Target, a histidine phosphatase family protein from Rhodohalobacter sp. (possibly a single domain): MKKKILIMRHAKSSWSDEKLRDFDRPLNSRGEKDAPKMGRYLKEMGIIPDQIFSSPAERAKLTTLAVAKELGMDSVAIRWDEELYFGNPMAYLNAIRSADQDSSVVMTVGHNPMSAEIMSALSLQSFTHQVPTAALACFEADVENWKDIKQSGCKLLWIVSPKDI

Starting binder, a nanobody: QVQLVESGGGLVQAGGSLRLSCAASGFSIRYNVMWWYRQAPGKEREWVAAISNNGALTWYADSVKGRFTISRDNAKNTVYLQMNSLKPEDTAVYYCNVALFTGGGNSVDYWGQGTQVTVSA

Folding the sequences together gives this model.
């Protein structure tokens, strides 16, 4: 059975409170609209992640919670992974490779540039474009085990941003 | 029922051009990346070009970059491959492809029957 990998960059964040640490920056009003919009898109497509690996930074957390709410997901399906905030694109690949073997659809919610870098690393194609906030890409991998996900081995099925839906 | 029908193949001399078309029916292409693949005799099928849902992003295999241009017309439910500066190495059956979700996290790959492109020296 082919596996599906959803890569999402967090929705648009706020810069209005200069006192906040970067980690604590929340979504702005646009991001608050866009995050649930992307969740509704997944619901309409009939695509519900079995697991979400998310950065715990506030803007990614709020994005993840909004998406999960729209999909009716149990919170146990969400794994908060600090390496998706502090690490590099290998942290995203490692999270994906750690998915439960009975999962068919996994999702990461994270930050640029790592979101763009993991898309490029997974893809048969070369990614050279910017990845806007709340962009969501779906990749397909033809492997038996999540640990076998390889760079340049995944087919991009679709990529959308809030403006595209 | 989902169908992809390629057309526009043929015999052409090296340095020439062809334009392939892929007419889709049974689904709307506007929601998916659309792909062109090719398969030369004795080789495995390989991707050639891809285009994003809205056409804003395009990708090309290194062997065709700069010579081939993928495009789409979502209103006509059709994808195109403009092939310029053709080489004998481009000789292959060319396939249009999409993978569509069928529910429950599952997807199905759909392929056209292909169109033959033959490039003579």
């Amino acid at each position: 059975m082919k596996k599906k990998i959803l890569i999402m960059r967090h929705a648009k964040s706020s810069w209005s409170d200069e006192k906040l640490r970067d980690f604590d920056r929340p979504l702005n009003s646009r991001g608050e609209k866009d995050a649930p919009k992307m969740g509704r898109y997944l619901k309409e497509m009939g695509i519900i992640p079995d697991q979400i690996f998310s950065s715990p930074a506030e803007r990614a957390k709020l994005t993840t919670l909004a998406v999960a709410k729209e999909l009716g997901m149990d919170s146990v399906a969400i794994r908060w992974d600090e390496e998706l905030y502090f690490g590099n694109p290998m942290a995203y690949l490692n999270a994906i490779r750690s998915a439960d073997q009975d999962s068919s659809v996994v999702m990461t919610v994270g930050h640029n540039p790592m979101s763009a870098e993991i898309m490029s690393a997974l893809s048969l194609q070369s990614f050279t474009h910017q990845v806007p906030t709340a962009a969501l890409a779906c990749f397909e991998a033809d492997v038996e085990n999540w640990k076998d996900i390889k760079q340049s081995g995944c087919k991009l099925l679709w990529i959308v941003s809030p403006k595209d839906i | 029922q989902v169908q992809l029908v390629e057309s526009g193949g043929g015999l052409v001399q090296a340095g020439g051009s062809l334009r392939l078309s892929c007419a889709a029916s049974g689904f709307s292409i506007r929601y998916n990346v659309m792909w062109w693949y090719r398969q030369a005799p004795g080789k495995e099928r390989e991707w050639v070009a891809a285009i994003s849902n809205n056409g804003a992003l395009t990708w090309y295999a290194d062997s065709v970059k700069g010579r081939f241009t993928i495009s789409r017309d979502n209103a006509k439910n059709t994808v195109y491959l403009q092939m310029n500066s053709l080489k004998p190495e481009d000789t292959a059956v060319y396939y249009c492809n999409v993978a569509l979700f069928t529910g429950g996290g599952n997807s199905v790959d759909y392929w056209g029957q292909g169109t033959q492109v033959t490039v003579s020296a």

The site centres on the target strand running from K155 to I159, which pairs with the backbone of binder V33. CDR2 reaches the target loop around F127 on one side, and CDR3 meets target K2, K4 and E140 on the other. Numbering is sequential along each chain, not by an antibody scheme.

All structures and changes in binding described here are computed, not measured. Each design is built on, and compared with, the best so far, called the template.

## Design 1: positions 31 and 57

Y31→F + L57→W replaces a tyrosine grazing target Y41 and W158 and a leucine resting on target H129. With these substitutions, engagement with the target will likely be greatly enhanced, and this becomes the template. F31 remains peripheral, whereas W57 spreads over target F127, H129, V131 and I159 and hydrogen-bonds to H129. The broad indole ring probably suits this largely nonpolar patch, although neither substitution is tested alone.

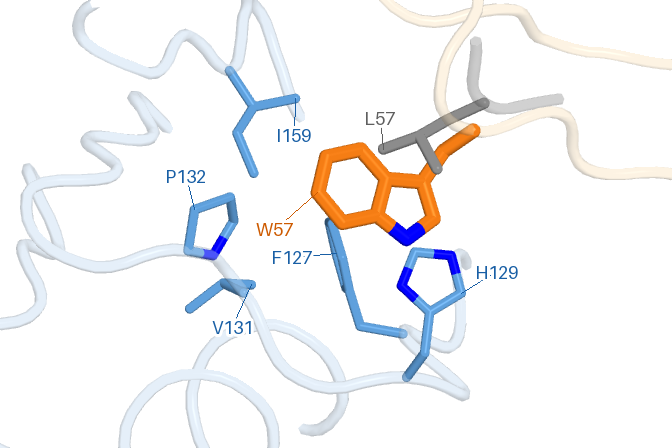
L57→W beside target F127, H129, V131 and I159, with the old side chain gray, the new one orange and target residues blue. Throughout, dashed lines are the polar contacts of just the one model drawn; the text goes by what most predictions agree on, which may be fewer bonds.

## Design 2: positions 52 and 53

In S52→K + N53→P, the serine only brushes target I159, while the asparagine lies against target W158 and hydrogen-bonds to the I159 backbone. The variant falls far below the template in predicted binding. No reliable pose emerges. Proline cannot donate that hydrogen bond, and lysine may be too long here.

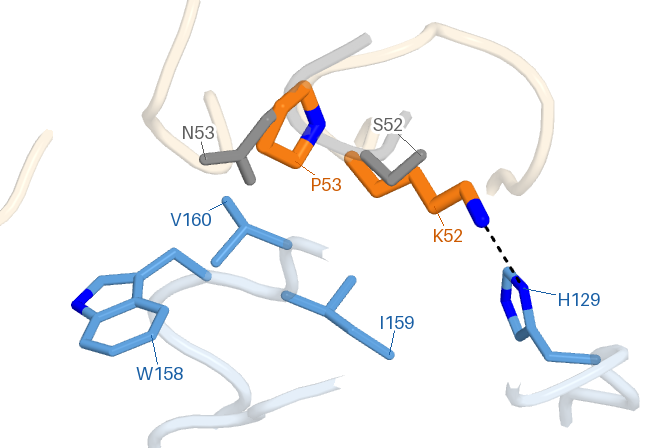
S52→K + N53→P near target W158, I159 and V160.

## Design 3: positions 33 and 52

V33→F + S52→I enlarges the valine nestled against target L156, L157 and W158, and the serine near target I159. The predicted hold on the target is much looser. The binder cannot be placed confidently, perhaps because extra bulk pushes the paired backbones apart.

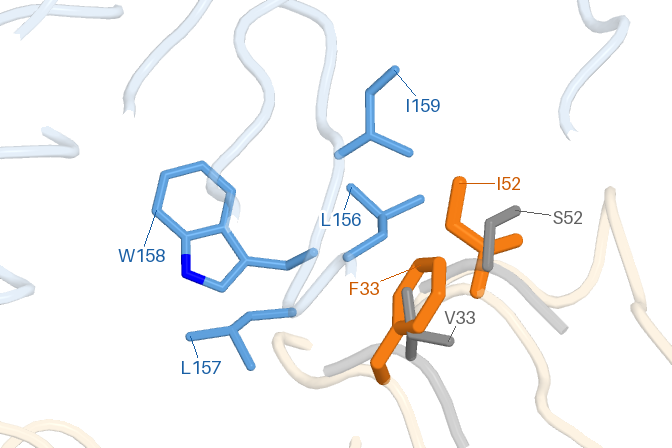
V33→F + S52→I beside target L156 through I159.

## Design 4: positions 105 and 107

G105→A + S107→R alters a glycine whose backbone hydrogen-bonds to target K4 and a serine with two hydrogen bonds to target E140. The computed outcome is a steep decline in binding, without a dependable pose. Arginine might complement E140, but it could also crowd the loop or repel nearby target lysines.

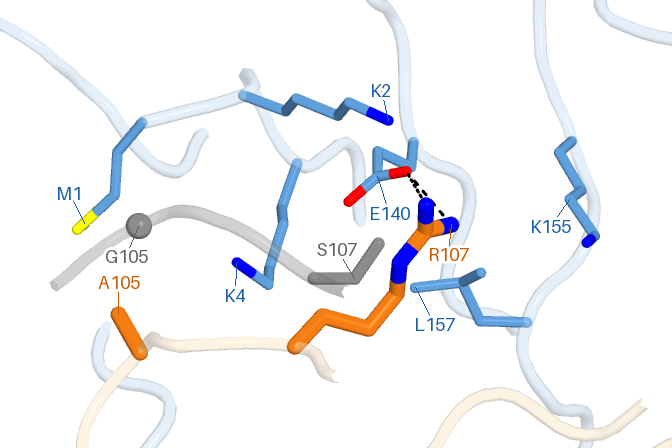
G105→A + S107→R near target K2, K4, E140 and K155.

## Design 5: positions 53 and 107

N53→Y + S107→E removes the side chains that hydrogen-bond to target I159 and E140, respectively. The modelled complex appears far less stable than the template, and its arrangement is uncertain. Tyrosine may not fit, and glutamate would put a negative charge beside target E140.

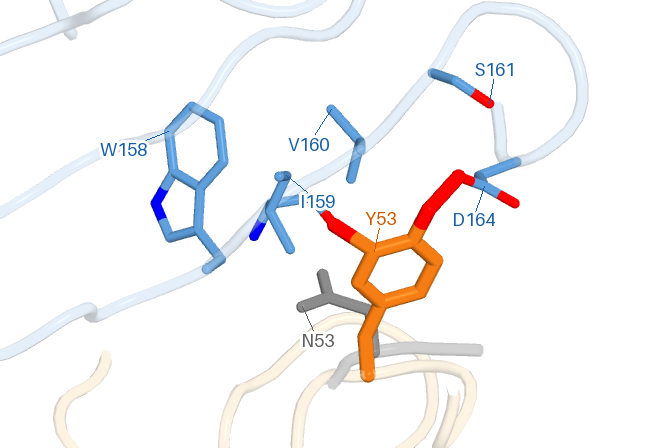
N53→Y near target W158, I159, V160 and D164.

## Design 6: positions 57 and 106

W57→L + N106→G takes the indole off the target's F127 patch and removes an asparagine that skims target M1, K2, K4 and E140. Engagement will likely be severely impaired. No convincing pose is found. Reduced packing at position 57 is a plausible cause, though glycine could also loosen CDR3.

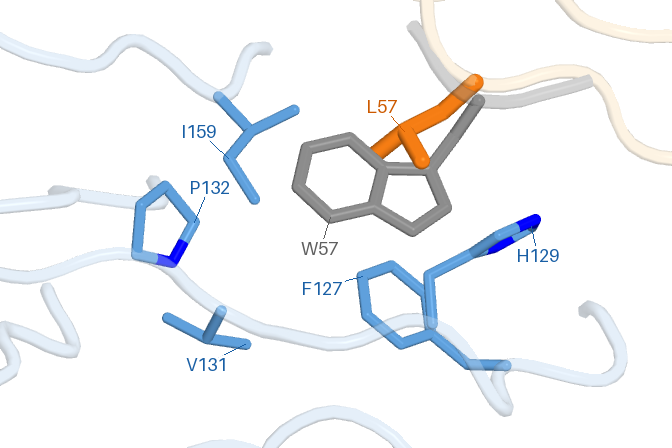
W57→L beside target F127, H129, V131 and I159.

## Design 7: positions 101 and 107

F101→W + S107→A changes a ring lying on target K4 and I47 and the serine bonded to target E140. The variant roughly matches the template in predicted binding and is not carried forward. W101 additionally reaches target V105 and C138. A107 keeps the backbone bond to E140 and meets target L157, suggesting that small size matters more than the hydroxyl.

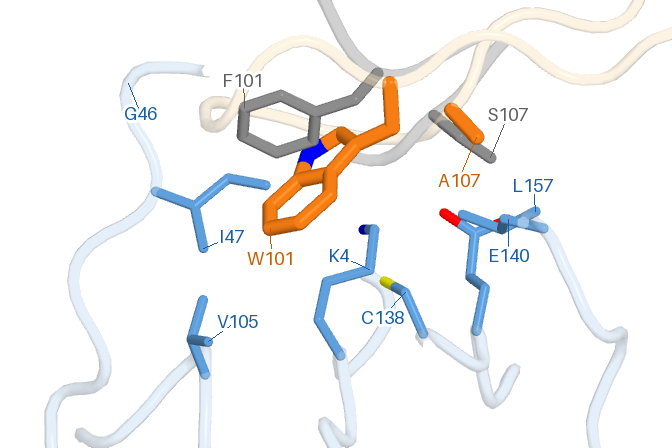
F101→W + S107→A among target K4, I47, C138, E140 and L157.

## Design 8: positions 32 and 106

N32→W + N106→D replaces two lightly engaged asparagines, one by target L157 and W158, the other by the target's N-terminus. The predicted hold is firmer, making this the template. W32 settles onto target M45, L157 and W158. D106 lies against target M1 and K2 and hydrogen-bonds to the K2 backbone. Nonpolar burial and an acid near lysines may both help, despite the like charge of target E140.

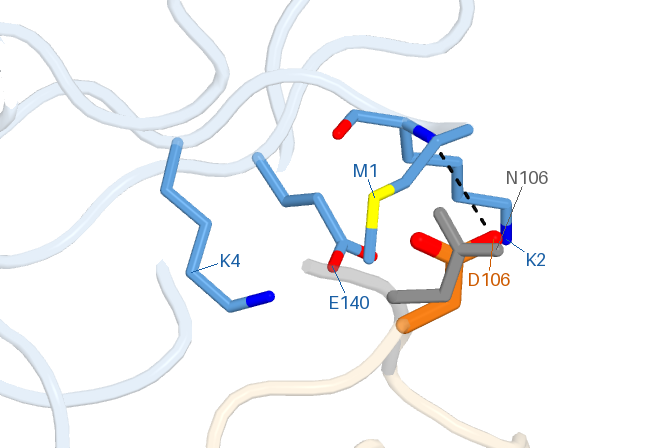
N106→D near target M1, K2, K4 and E140.

## Design 9: positions 59 and 103

W59→F + G103→L changes a glycine grazing target G46 and a tryptophan that covers target Q125 through F127 and L156, hydrogen-bonding to the S126 backbone. The computed outcome is a large decline in binding. F59 keeps most of the packing but loses S126, and L103 finds no steady partner. The lost bond or a less flexible CDR3 could be responsible.

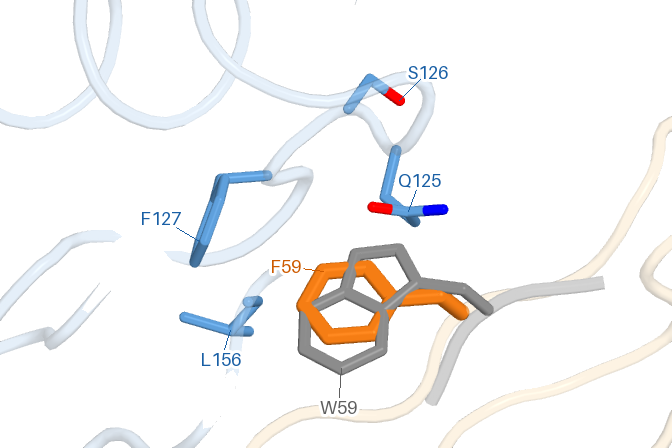
W59→F beside target Q125, S126, F127 and L156.

## Design 10: positions 33 and 57

V33→S + W57→L shrinks the valine on the target's central strand and the tryptophan now covering target F127, V131, P132 and I159. The modelled complex appears much less stable. S33 adds hydrogen bonds to the strand's backbone but stops packing on target L156 and W158, while L57 misses target V131 and P132. The new bonds apparently cannot repay the lost nonpolar contact.

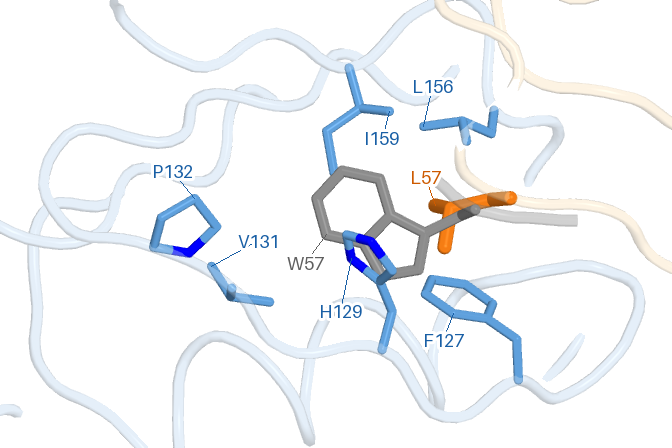
W57→L near target F127, V131, P132 and I159.

## Design 11: positions 54 and 59

N54→S + W59→F alters the hydrogen-bond partners of target D164 and S126, respectively. Engagement will likely be preserved, and the template stays. S54 retains the bond to D164, while F59 again loses S126. This points toward G103→L as the problem in design 9, unless serine compensates here.

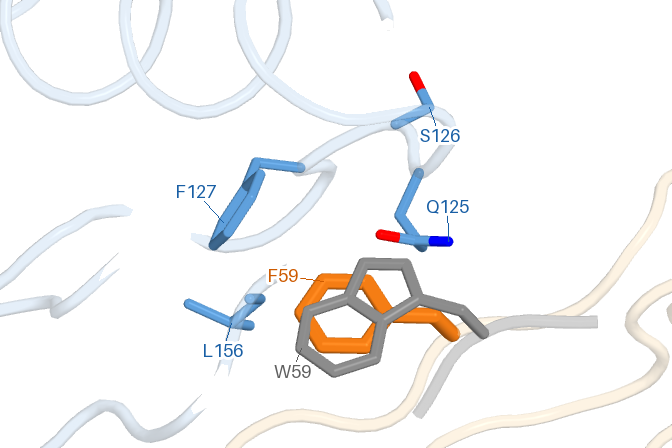
W59→F against target Q125, S126, F127 and L156.

## Design 12: positions 53 and 106

N53→F + D106→I replaces polar side chains bonded to the backbone at target I159 and K2, respectively. The variant badly underperforms the template in predicted binding, with no trustworthy pose. Neither new side chain can form a hydrogen bond, which may explain the loss.

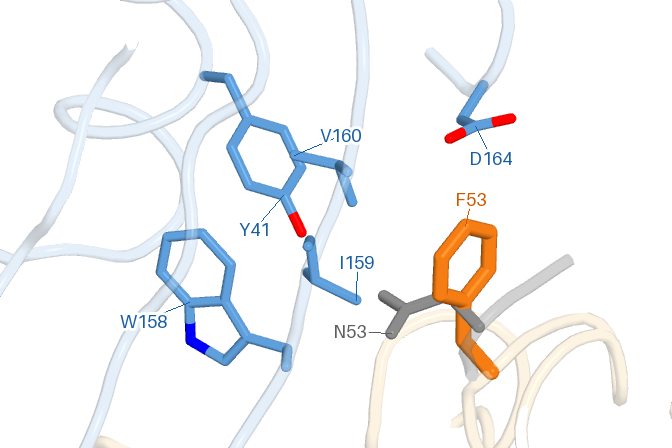
N53→F near target Y41, W158, I159 and V160.

## Design 13: positions 32 and 106

W32→N + D106→G removes the ring on target M45, L157 and W158 and the acid at target M1 and K2. The predicted hold is far looser. N32 and G106 make only glancing contacts, supporting the value of the pair from design 8 without separating their contributions.

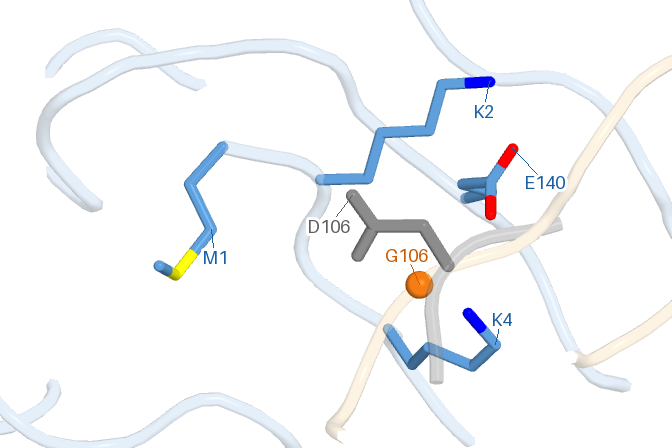
D106→G near target M1, K2, K4 and E140.

## Design 14: positions 31 and 53

F31→W + N53→R enlarges a ring skimming target Y41, M45 and W158 and the asparagine tucked against target W158, I159 and V160. The computed outcome is a sharp decline in binding, and the pose is unresolved. Every replacement of N53 has accompanied a large loss, suggesting a snug polar niche, though each came with a second substitution.

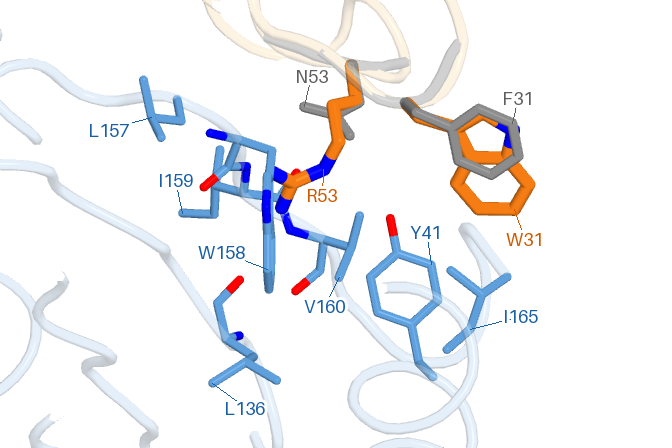
F31→W + N53→R, laid onto the template's pose, near target Y41, W158, I159 and V160.

## Design 15: positions 35 and 57

W35→D + W57→Y replaces one tryptophan resting on target Q125 and K155 and another on the target's F127 patch. The modelled complex appears far less stable. D35 hydrogen-bonds to Q125 and forms a salt bridge with K155, but Y57 packs only on target H129 and I159. Again, polar gains seem unable to offset lost packing.

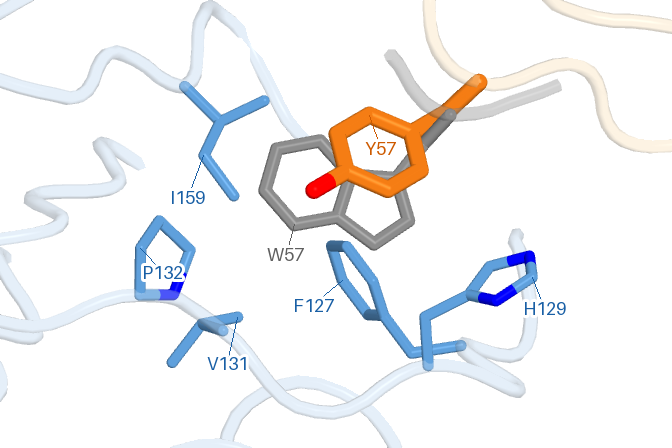
W57→Y beside target F127, H129, V131, P132 and I159.

## Design 16: positions 54 and 104

N54→G + G104→R changes the asparagine bonded to target D164 and a glycine lightly touching target M1, K4 and G46. Engagement will likely be enhanced, and this becomes the template. G54 gives up the hydrogen bond, and binder W35 and N97 lose contact with target K155. R104, however, forms a salt bridge with target D50 and hydrogen-bonds to the target's I48 backbone, plausibly outweighing those losses.

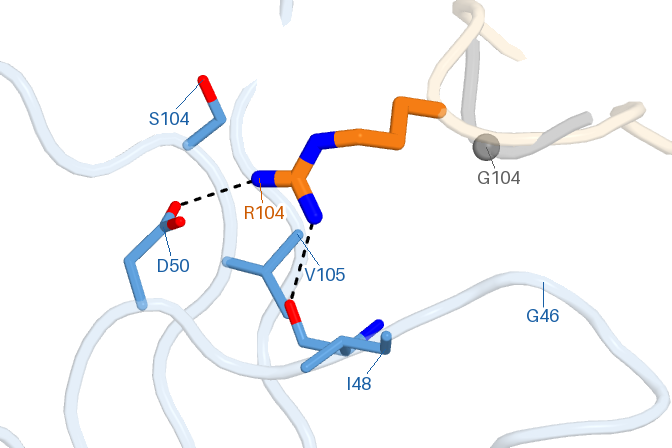
G104→R near target G46, I48 and D50.

## What the target favors

Design 16 is the best overall, with far better predicted binding than the starting nanobody and a confidently modelled interface. It carries Y31→F + N32→W + N54→G + L57→W + G104→R + N106→D.

Final sequence: QVQLVESGGGLVQAGGSLRLSCAASGFSIRFWVMWWYRQAPGKEREWVAAISNGGAWTWYADSVKGRFTISRDNAKNTVYLQMNSLKPEDTAVYYCNVALFTGRGDSVDYWGQGTQVTVSA

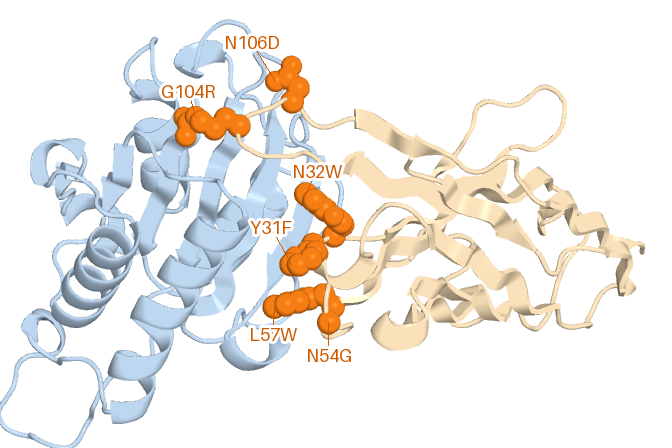
The final complex, with the target pale blue, the binder pale orange and side chains that differ from the start as orange spheres.

The predictions favor a nonpolar centre with polar anchors. Binder V33 pairs with target L157, W32 covers target M45 and W158, and W57 spans target F127, P132 and I159. Asparagine suits binder position 53, where it bonds to the target backbone. In CDR3, the favored combination is an aromatic at 101, arginine at 104 reaching target D50, aspartate at 106 near target K2, and a small residue at 107 beside target E140. Binder positions 54 and 59 appear more forgiving.

Because substitutions came in pairs, individual effects remain inferences. The predictions argue against shrinking W57, replacing N53, adding bulk at 33, 52 or 103, placing long charged side chains at 107, and trading the nonpolar packing of V33 or W35 for polar contacts.